Nanobody variants against a peptidase M15A domain

The target is a peptidase M15A C-terminal domain-containing protein. The site combines helices, strands and loops, with a cysteine-rich stretch and many charged side chains.

Target sequence: MIMSEWKNFRDEELQCKCCGADNTSLEFRELMDIVQELREELGFPFRITSAYRCEDHPIEAKKDKHGQHTIAAIDINVWGDQAVRLIEAALEKGITGLGVNQKGPYHQRFIHLDMRDGPRVIWSY

Starting nanobody, our first working design: EVQLLESGGGEVQPGGSLRLSCAASGFTISDYYMSWYRQAPGKQREWVSTIAPDGTTRYAESVKGRFTISRDNAKNTLYLQMSSLRAEDTAVYYCATFIYYDKDNSDHEAQYWGQGTLVTVKP

Predicted starting complex, target first:
Amino acid sequence: MIMSEWKNFRDEELQCKCCGADNTSLEFRELMDIVQELREELGFPFRITSAYRCEDHPIEAKKDKHGQHTIAAIDINVWGDQAVRLIEAALEKGITGLGVNQKGPYHQRFIHLDMRDGPRVIWSY
Amino acid sequence: EVQLLESGGGEVQPGGSLRLSCAASGFTISDYYMSWYRQAPGKQREWVSTIAPDGTTRYAESVKGRFTISRDNAKNTLYLQMSSLRAEDTAVYYCATFIYYDKDNSDHEAQYWGQGTLVTVKP
Repeated sequence: MIMSEWKNFRDEELQCKCCGADNTSLEFRELMDIVQELREELGFPFRITSAYRCEDHPIEAKKDKHGQHTIAAIDINVWGDQAVRLIEAALEKGITGLGVNQKGPYHQRFIHLDMRDGPRVIWSY
Repeated sequence: EVQLLESGGGEVQPGGSLRLSCAASGFTISDYYMSWYRQAPGKQREWVSTIAPDGTTRYAESVKGRFTISRDNAKNTLYLQMSSLRAEDTAVYYCATFIYYDKDNSDHEAQYWGQGTLVTVKP
């Protein structure tokens, strides 16, 4: 099924980098609908550093239990005020998993968003 | 600094062959996933092929059996051998890698791109 595109995001930046596979799950579509709304409301570009990771992706393959990127998650390269604004808006829209990497060089910083079941959680890397 | 430089593009007749090269610097290509992507006029960039550090290769269905990805680790160079070329293969071809942090529990990756090399398959 090749359905509507999220207009501010290219297919390639959402695909698994190791194999080019799409994430066709309903969970990912729900997440990306929220992410597209966030992009429109916040008005700054979202540079995607990671989205779908298949089970063979090197980050996932070494884990005993695969992370949310194998289901539905997105990492956005953002820091400073933009990261704070993203976090606030994402929580308002029902994001339940929020990972914070705000150490080191700016191009390595990101905010992770997912829609995991259960109570909201925040963690730092 | 990570740099990727593609070469080998050009014009070719249908059914012809070309070999693309990607010279890499700033990292050792055998340590990372190396990929080819392409972008046809008016279309989004699409994945073509990947070679993993262990040598495992994967291909998009549209090129399977016609394209071969390989590398020369001594020259730090990635290759794409293209054969049985068709008009739909006309595109700018990009070399790409993603670099991820090896530390346990790392959840970070960054993607790097070359400038691209044009392949034109004449009608």

Residues are numbered sequentially along each chain, and every mutation is in the nanobody. All structures and outcomes here are computed predictions, unverified by experiment.

We begin in CDR1, where Tyr33 rests against target Cys18 and Pro58. Is a variant with lysine in place of Tyr33 predicted to be the better binder?

Result: No, it is predicted to be far worse, with no reliable bound arrangement. A flexible, charged chain probably cannot replace the ring's broad packing surface.

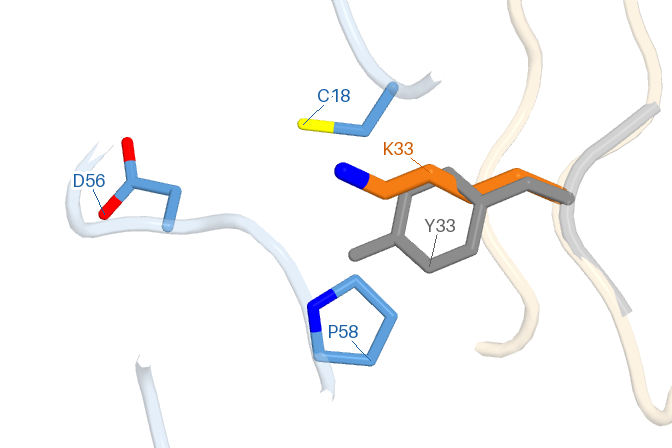
Lysine (orange) in place of Tyr33 (gray), overlaid on the earlier pose, with target Cys18, Asp56 and Pro58 in blue. Dashes in these pictures mark polar contacts in a single prediction; a bond that most other predictions lack is treated as absent in the text.

In CDR3, Tyr100 lies against target Pro58 and Ile59. What happens with proline in its place?

Result: Predicted binding gets much weaker, and the nanobody's placement becomes uncertain. Proline restricts the backbone and may distort the loop.

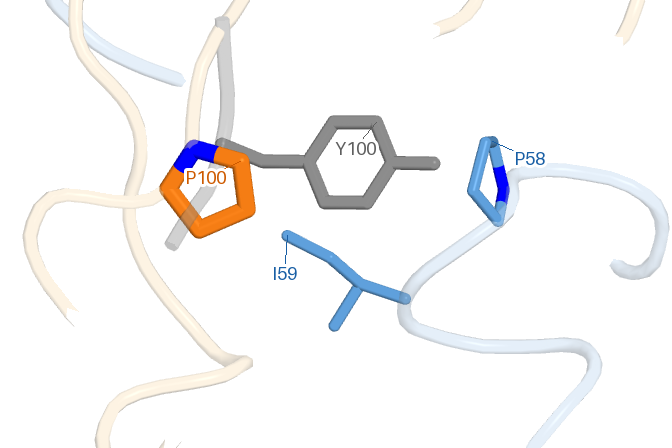
Proline in place of Tyr100, with target Pro58 and Ile59.

What does isoleucine in place of Tyr100, against the same target residues, do to affinity?

Result: It raises predicted affinity, and this becomes the working design. Isoleucine keeps both contacts, so its compact, branched shape may simply fit this nonpolar patch better.

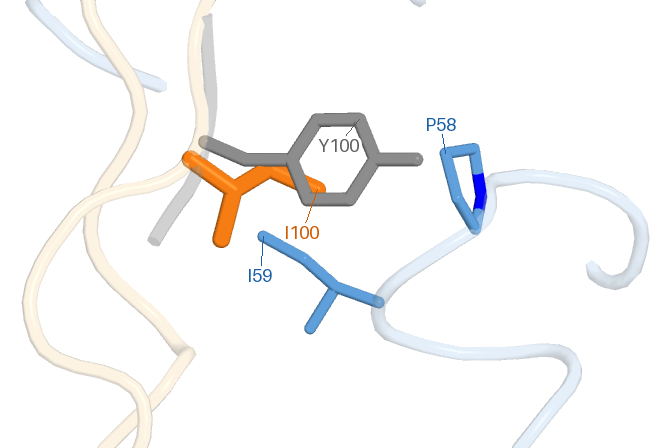
Isoleucine in place of Tyr100, with target Pro58 and Ile59.

Phe98 in CDR3 nestles among target Lys17, Cys18, His57 and Pro58. How does histidine in its place compare?

Result: It is predicted to fall far short of the working design, and no convincing complex emerges. A smaller, more polar ring probably packs poorly here.

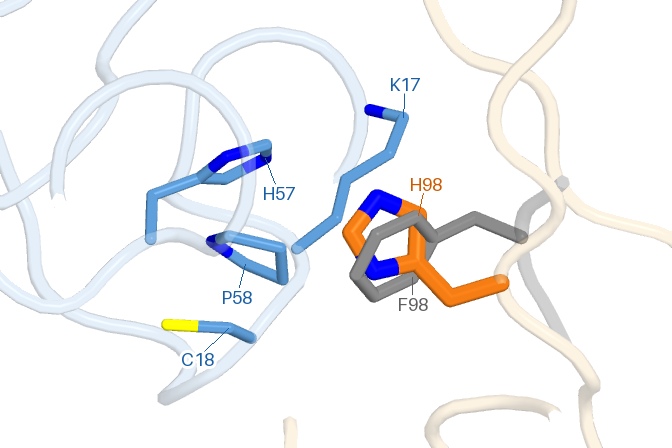
Histidine in place of Phe98, with target Lys17, Cys18, His57 and Pro58.

His108 in CDR3 touches target Thr49, Gln108 and Phe110. Would we anticipate weaker binding with threonine in its place?

Result: No, comparable binding is expected, and histidine stays. Threonine gives up Thr49, keeps the other contacts and hydrogen-bonds to target Asn101, plausibly an even trade.

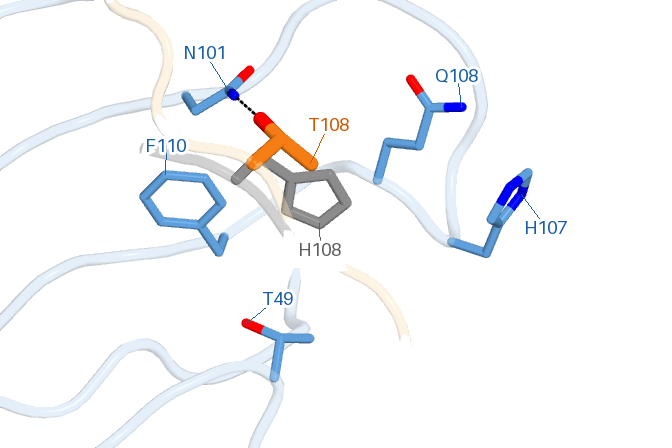
Threonine in place of His108, with target Thr49, Asn101, Gln108 and Phe110.

Asn105 in CDR3 only grazes target Tyr125. Is leucine in its place predicted to make a better binder?

Result: No, the prediction is far worse, with no dependable placement. So slight a contact does not explain this; perhaps asparagine supports the loop's shape.

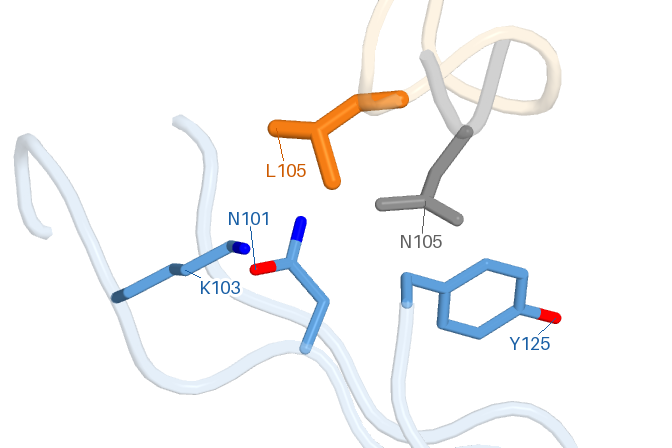
Leucine in place of Asn105, with target Asn101, Lys103 and Tyr125.

In CDR2, Arg58 touches target Cys19 and forms a salt bridge with target Asp56. What happens with glycine in its place?

Result: Modelled binding weakens sharply, and the pose is unresolved. Glycine removes the side chain, presumably costing both charge pairing and packing.

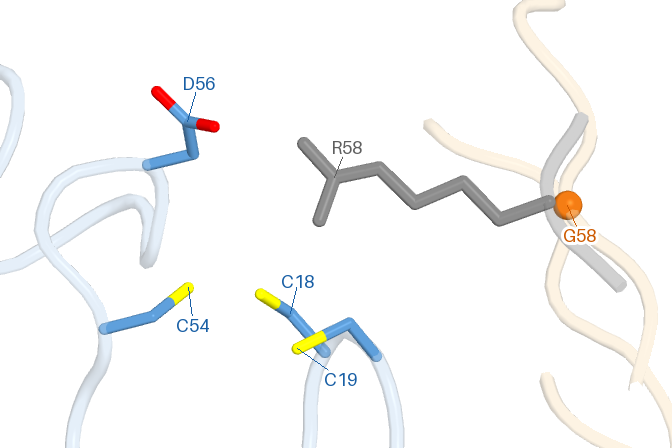
Glycine in place of Arg58, with target Cys19 and Asp56.

Glu109 in CDR3 makes salt bridges with target Lys17 and Arg53, hydrogen-bonds to target Ser50 and His57, and touches target Ile59. What does glutamine in its place do to affinity?

Result: It greatly reduces predicted affinity, leaving no trustworthy pose. Glutamine is similar in size but neutral, which suggests that the negative charge matters.

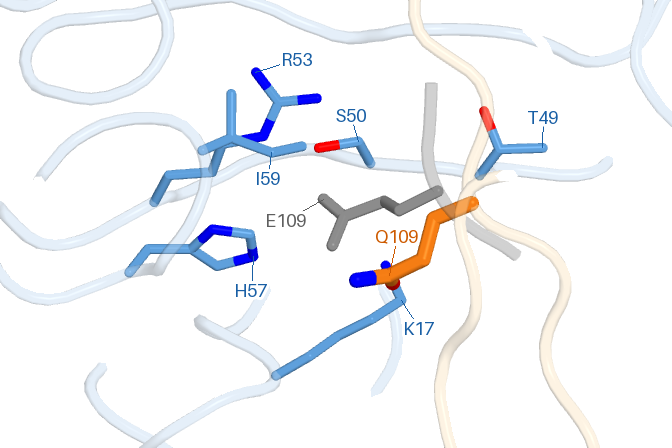
Glutamine in place of Glu109, overlaid on the earlier pose, with target Lys17, Ser50, Arg53 and His57.

Gln111 in CDR3 leans on target Lys17. How does a variant with arginine in its place compare?

Result: It is predicted to outperform the working design, and replaces it. Arginine keeps the Lys17 contact and adds a salt bridge to target Glu12, the likely source of the gain. Framework Tyr37 also meets Glu12, while binder His108 leaves target Phe110.

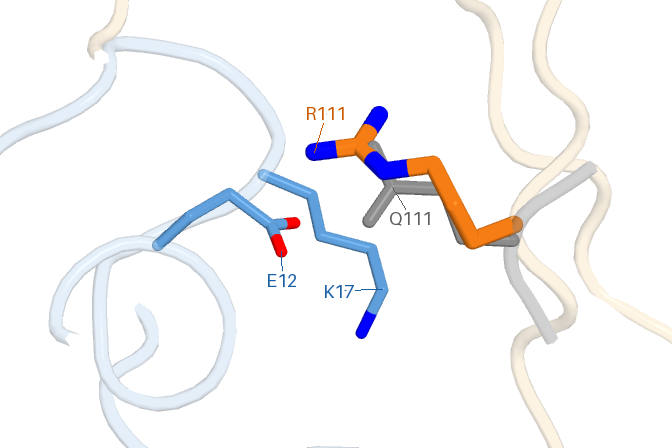
Arginine in place of Gln111, with target Glu12 and Lys17.

Arg111 now spans target Glu12 and Lys17. Would we expect weaker binding with tryptophan in its place?

Result: No, predicted binding is comparable, and arginine stays. Tryptophan lies against Lys17 without the salt bridge. Binder Arg45 gains contact with Glu12, while binder Gln44 and Thr50 lose packing against target Arg10 and Cys18, respectively. The broad ring may compensate for the missing charge.

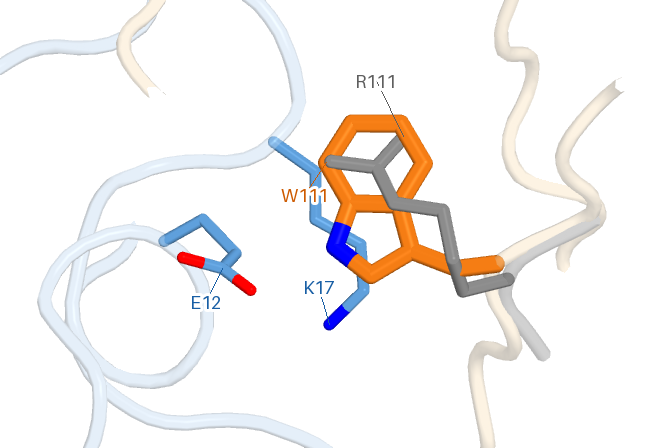
Tryptophan in place of Arg111, with target Glu12 and Lys17.

Back at target Pro58 and Ile59, is glutamate in place of Ile100 predicted to bind better?

Result: No, it is predicted to be worse. Those contacts persist and binder His108 regains target Phe110, but binder Asp102 loses a salt bridge with target Lys62. A charged group probably suits this nonpolar patch poorly.

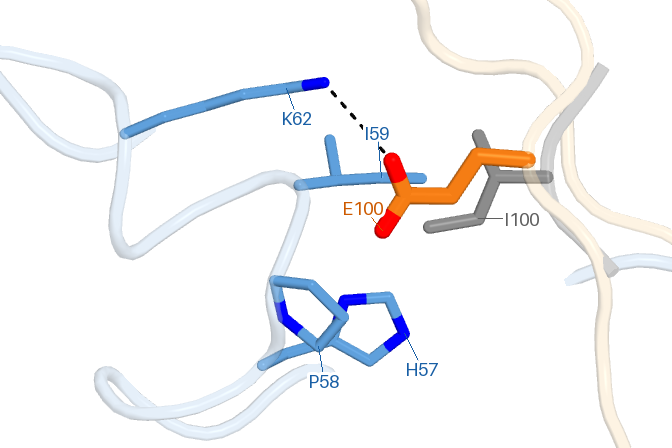
Glutamate in place of Ile100, with target Pro58, Ile59 and Lys62.

Asp107 in CDR3 touches target Ile59, and its backbone hydrogen-bonds to target Arg53. What happens with glutamine in its place?

Result: Predicted binding is roughly unchanged, so aspartate remains. Glutamine loses that bond but touches target Ile59 and Tyr125, and the backbone of binder Ser106 bonds to target Asn101. Binder Gln44 and Glu109 lose packing against target Arg10 and Lys17, respectively. Gains and losses seem to cancel.

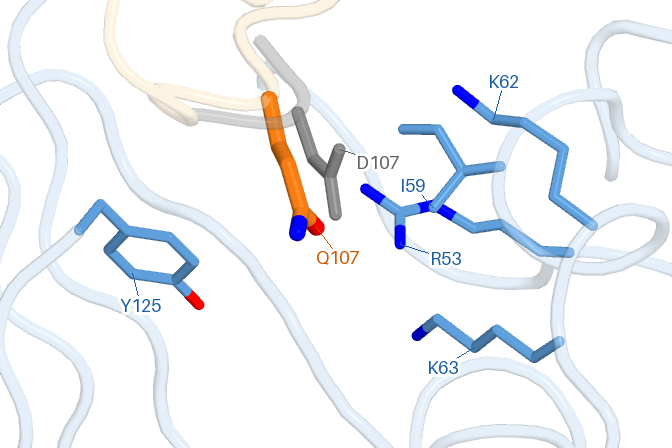
Glutamine in place of Asp107, with target Arg53, Ile59 and Tyr125.

In the current working design, Arg58 touches target Cys19 but lacks its earlier salt bridge. What does lysine in its place do to affinity?

Result: It raises predicted affinity and is carried forward. Lysine trades Cys19 for a salt bridge with target Asp56, perhaps because its shorter chain positions the charge better. Binder His108 regains target Phe110, while binder Gln44 leaves target Arg10.

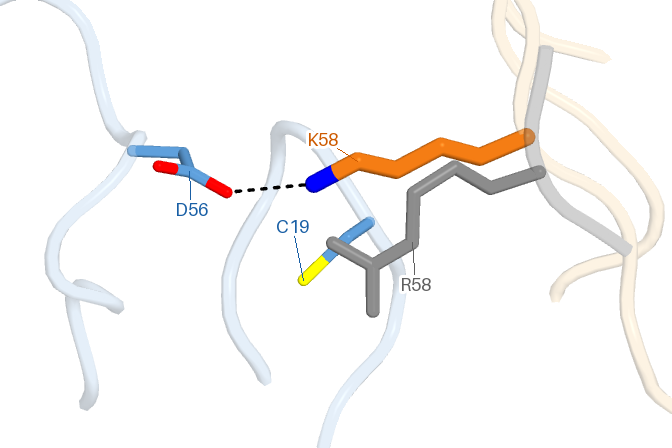
Lysine in place of Arg58, with target Cys19 and Asp56.

Arg111 still pairs with target Glu12 and touches target Lys17. How does isoleucine in its place compare?

Result: Its predicted affinity falls short of the working design's. The Lys17 contact survives, but both this position and binder Tyr37 lose Glu12. Isoleucine lacks arginine's charge and may be too small to compensate through packing.

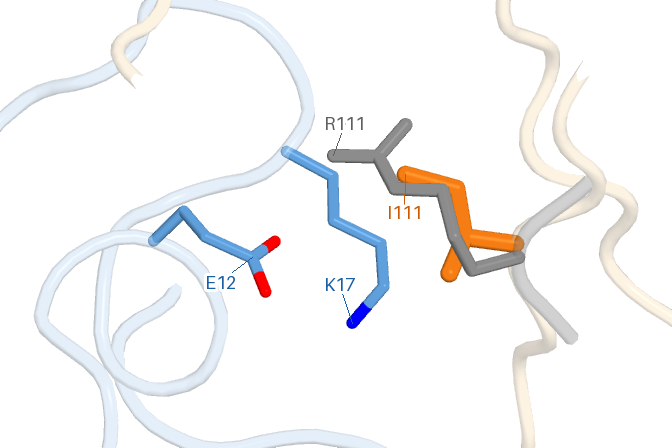
Isoleucine in place of Arg111, with target Glu12 and Lys17.

Recall Phe98, among target Lys17, Cys18, His57 and Pro58. Would we anticipate weaker binding with leucine in its place?

Result: Yes, weaker binding is predicted. Of those contacts leucine loses only Cys18, suggesting that it fills the space incompletely. Binder Arg111 gains a hydrogen bond to the Lys17 backbone, but binder Asp104 loses its salt bridge with target Lys103, and binder His108 leaves target Thr49 and Gln108.

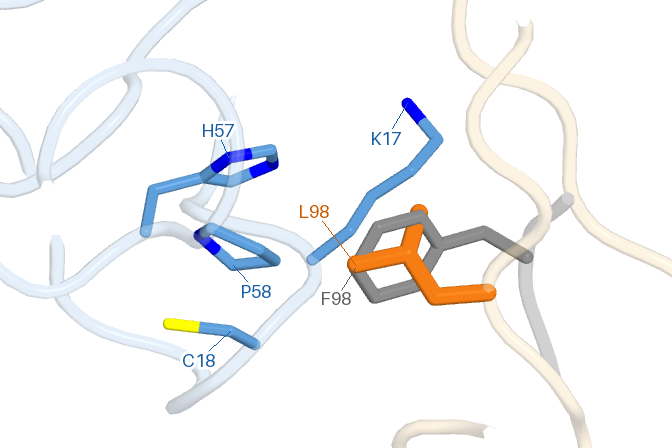
Leucine in place of Phe98, with target Lys17, Cys18, His57 and Pro58.

Ser106 in CDR3 sits against target Tyr125. Is aspartate in its place predicted to make a better binder?

Result: No, the prediction is worse. Tyr125 stays in contact, but the bridge between binder Asp104 and target Lys103 disappears. Extra negative charge may unsettle an already acidic loop.

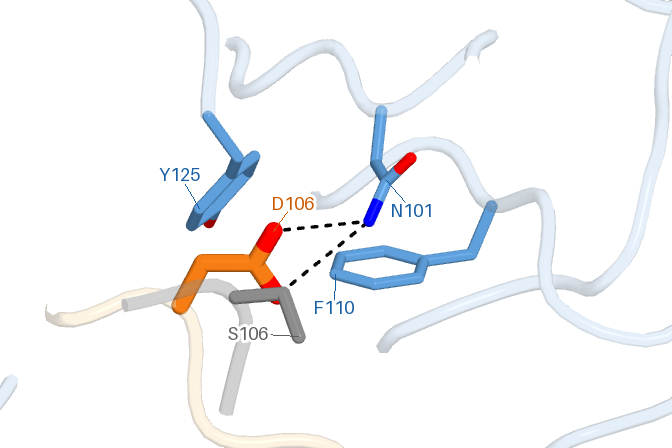
Aspartate in place of Ser106, with target Asn101, Phe110 and Tyr125.

Tyr33 still covers target Cys18 and Pro58. What happens with threonine in its place?

Result: Modelled binding gets weaker. Threonine keeps Cys18 but loses Pro58, probably because it is too short to span both.

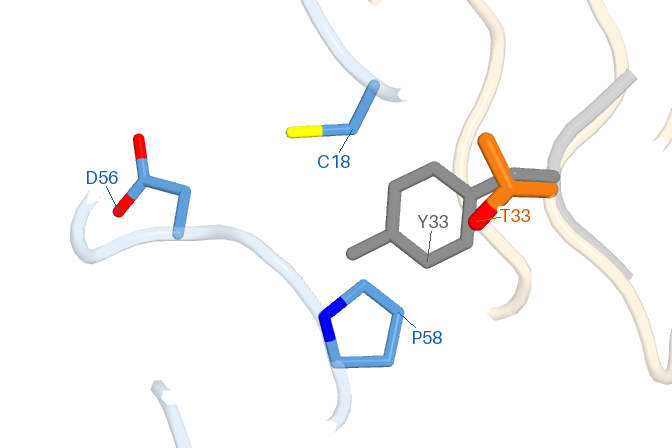
Threonine in place of Tyr33, with target Cys18, Asp56 and Pro58.

Glu109 retains its network with target Lys17, Ser50, Arg53 and His57. What does threonine in its place do to affinity?

Result: It sharply reduces predicted affinity, and the complex cannot be modelled with confidence. A short, neutral side chain presumably has neither the reach nor the charge this network needs.

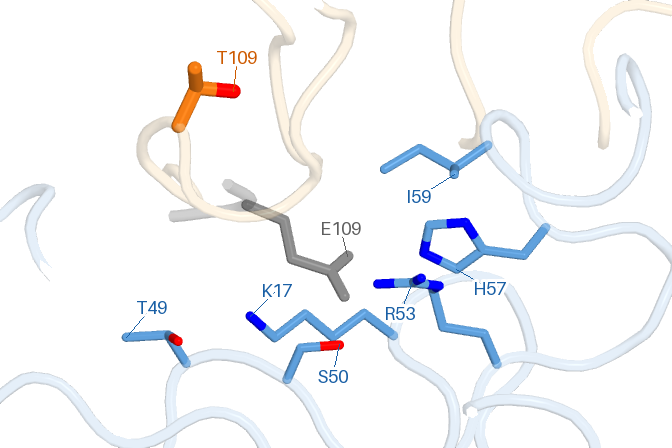
Threonine in place of Glu109, with target Lys17, Ser50, Arg53 and His57.

The best design overall carries Lys58, Ile100 and Arg111, and is predicted to bind far better than the start.

Final sequence: EVQLLESGGGEVQPGGSLRLSCAASGFTISDYYMSWYRQAPGKQREWVSTIAPDGTTKYAESVKGRFTISRDNAKNTLYLQMSSLRAEDTAVYYCATFIIYDKDNSDHEARYWGQGTLVTVKP

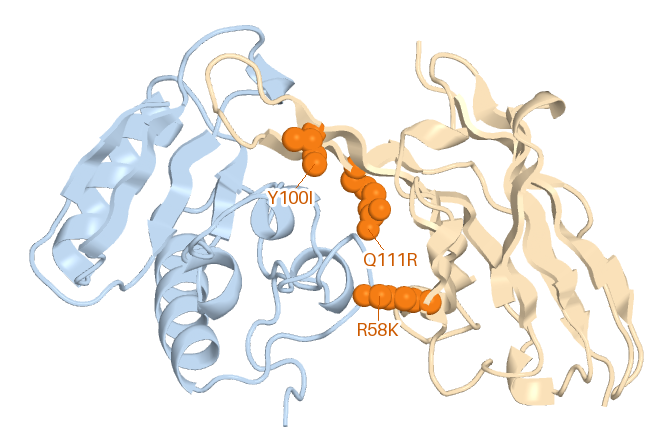
The final complex, with the target pale blue, the binder pale orange and side chains that differ from the start as orange spheres.

So what does this target want from a binder? The predictions favor glutamate at binder position 109, facing target Lys17 and Arg53, and aromatic rings at 33 and 98 against target Cys18 and Pro58. At 100, they favor a branched, nonpolar side chain on target Pro58 and Ile59. Positive charges suit the target's acidic residues: lysine at 58 for Asp56, and arginine at 111 for Glu12, although tryptophan does about as well there.

Binder positions 107 and 108 tolerate the polar replacements tried. The predictions argue against neutralizing 109, removing the ring at 33 or replacing Phe98 with histidine or leucine. They also disfavor glycine at 58, proline or glutamate at 100, isoleucine at 111, aspartate at 106, and leucine at 105, even though Asn105 scarcely meets the target.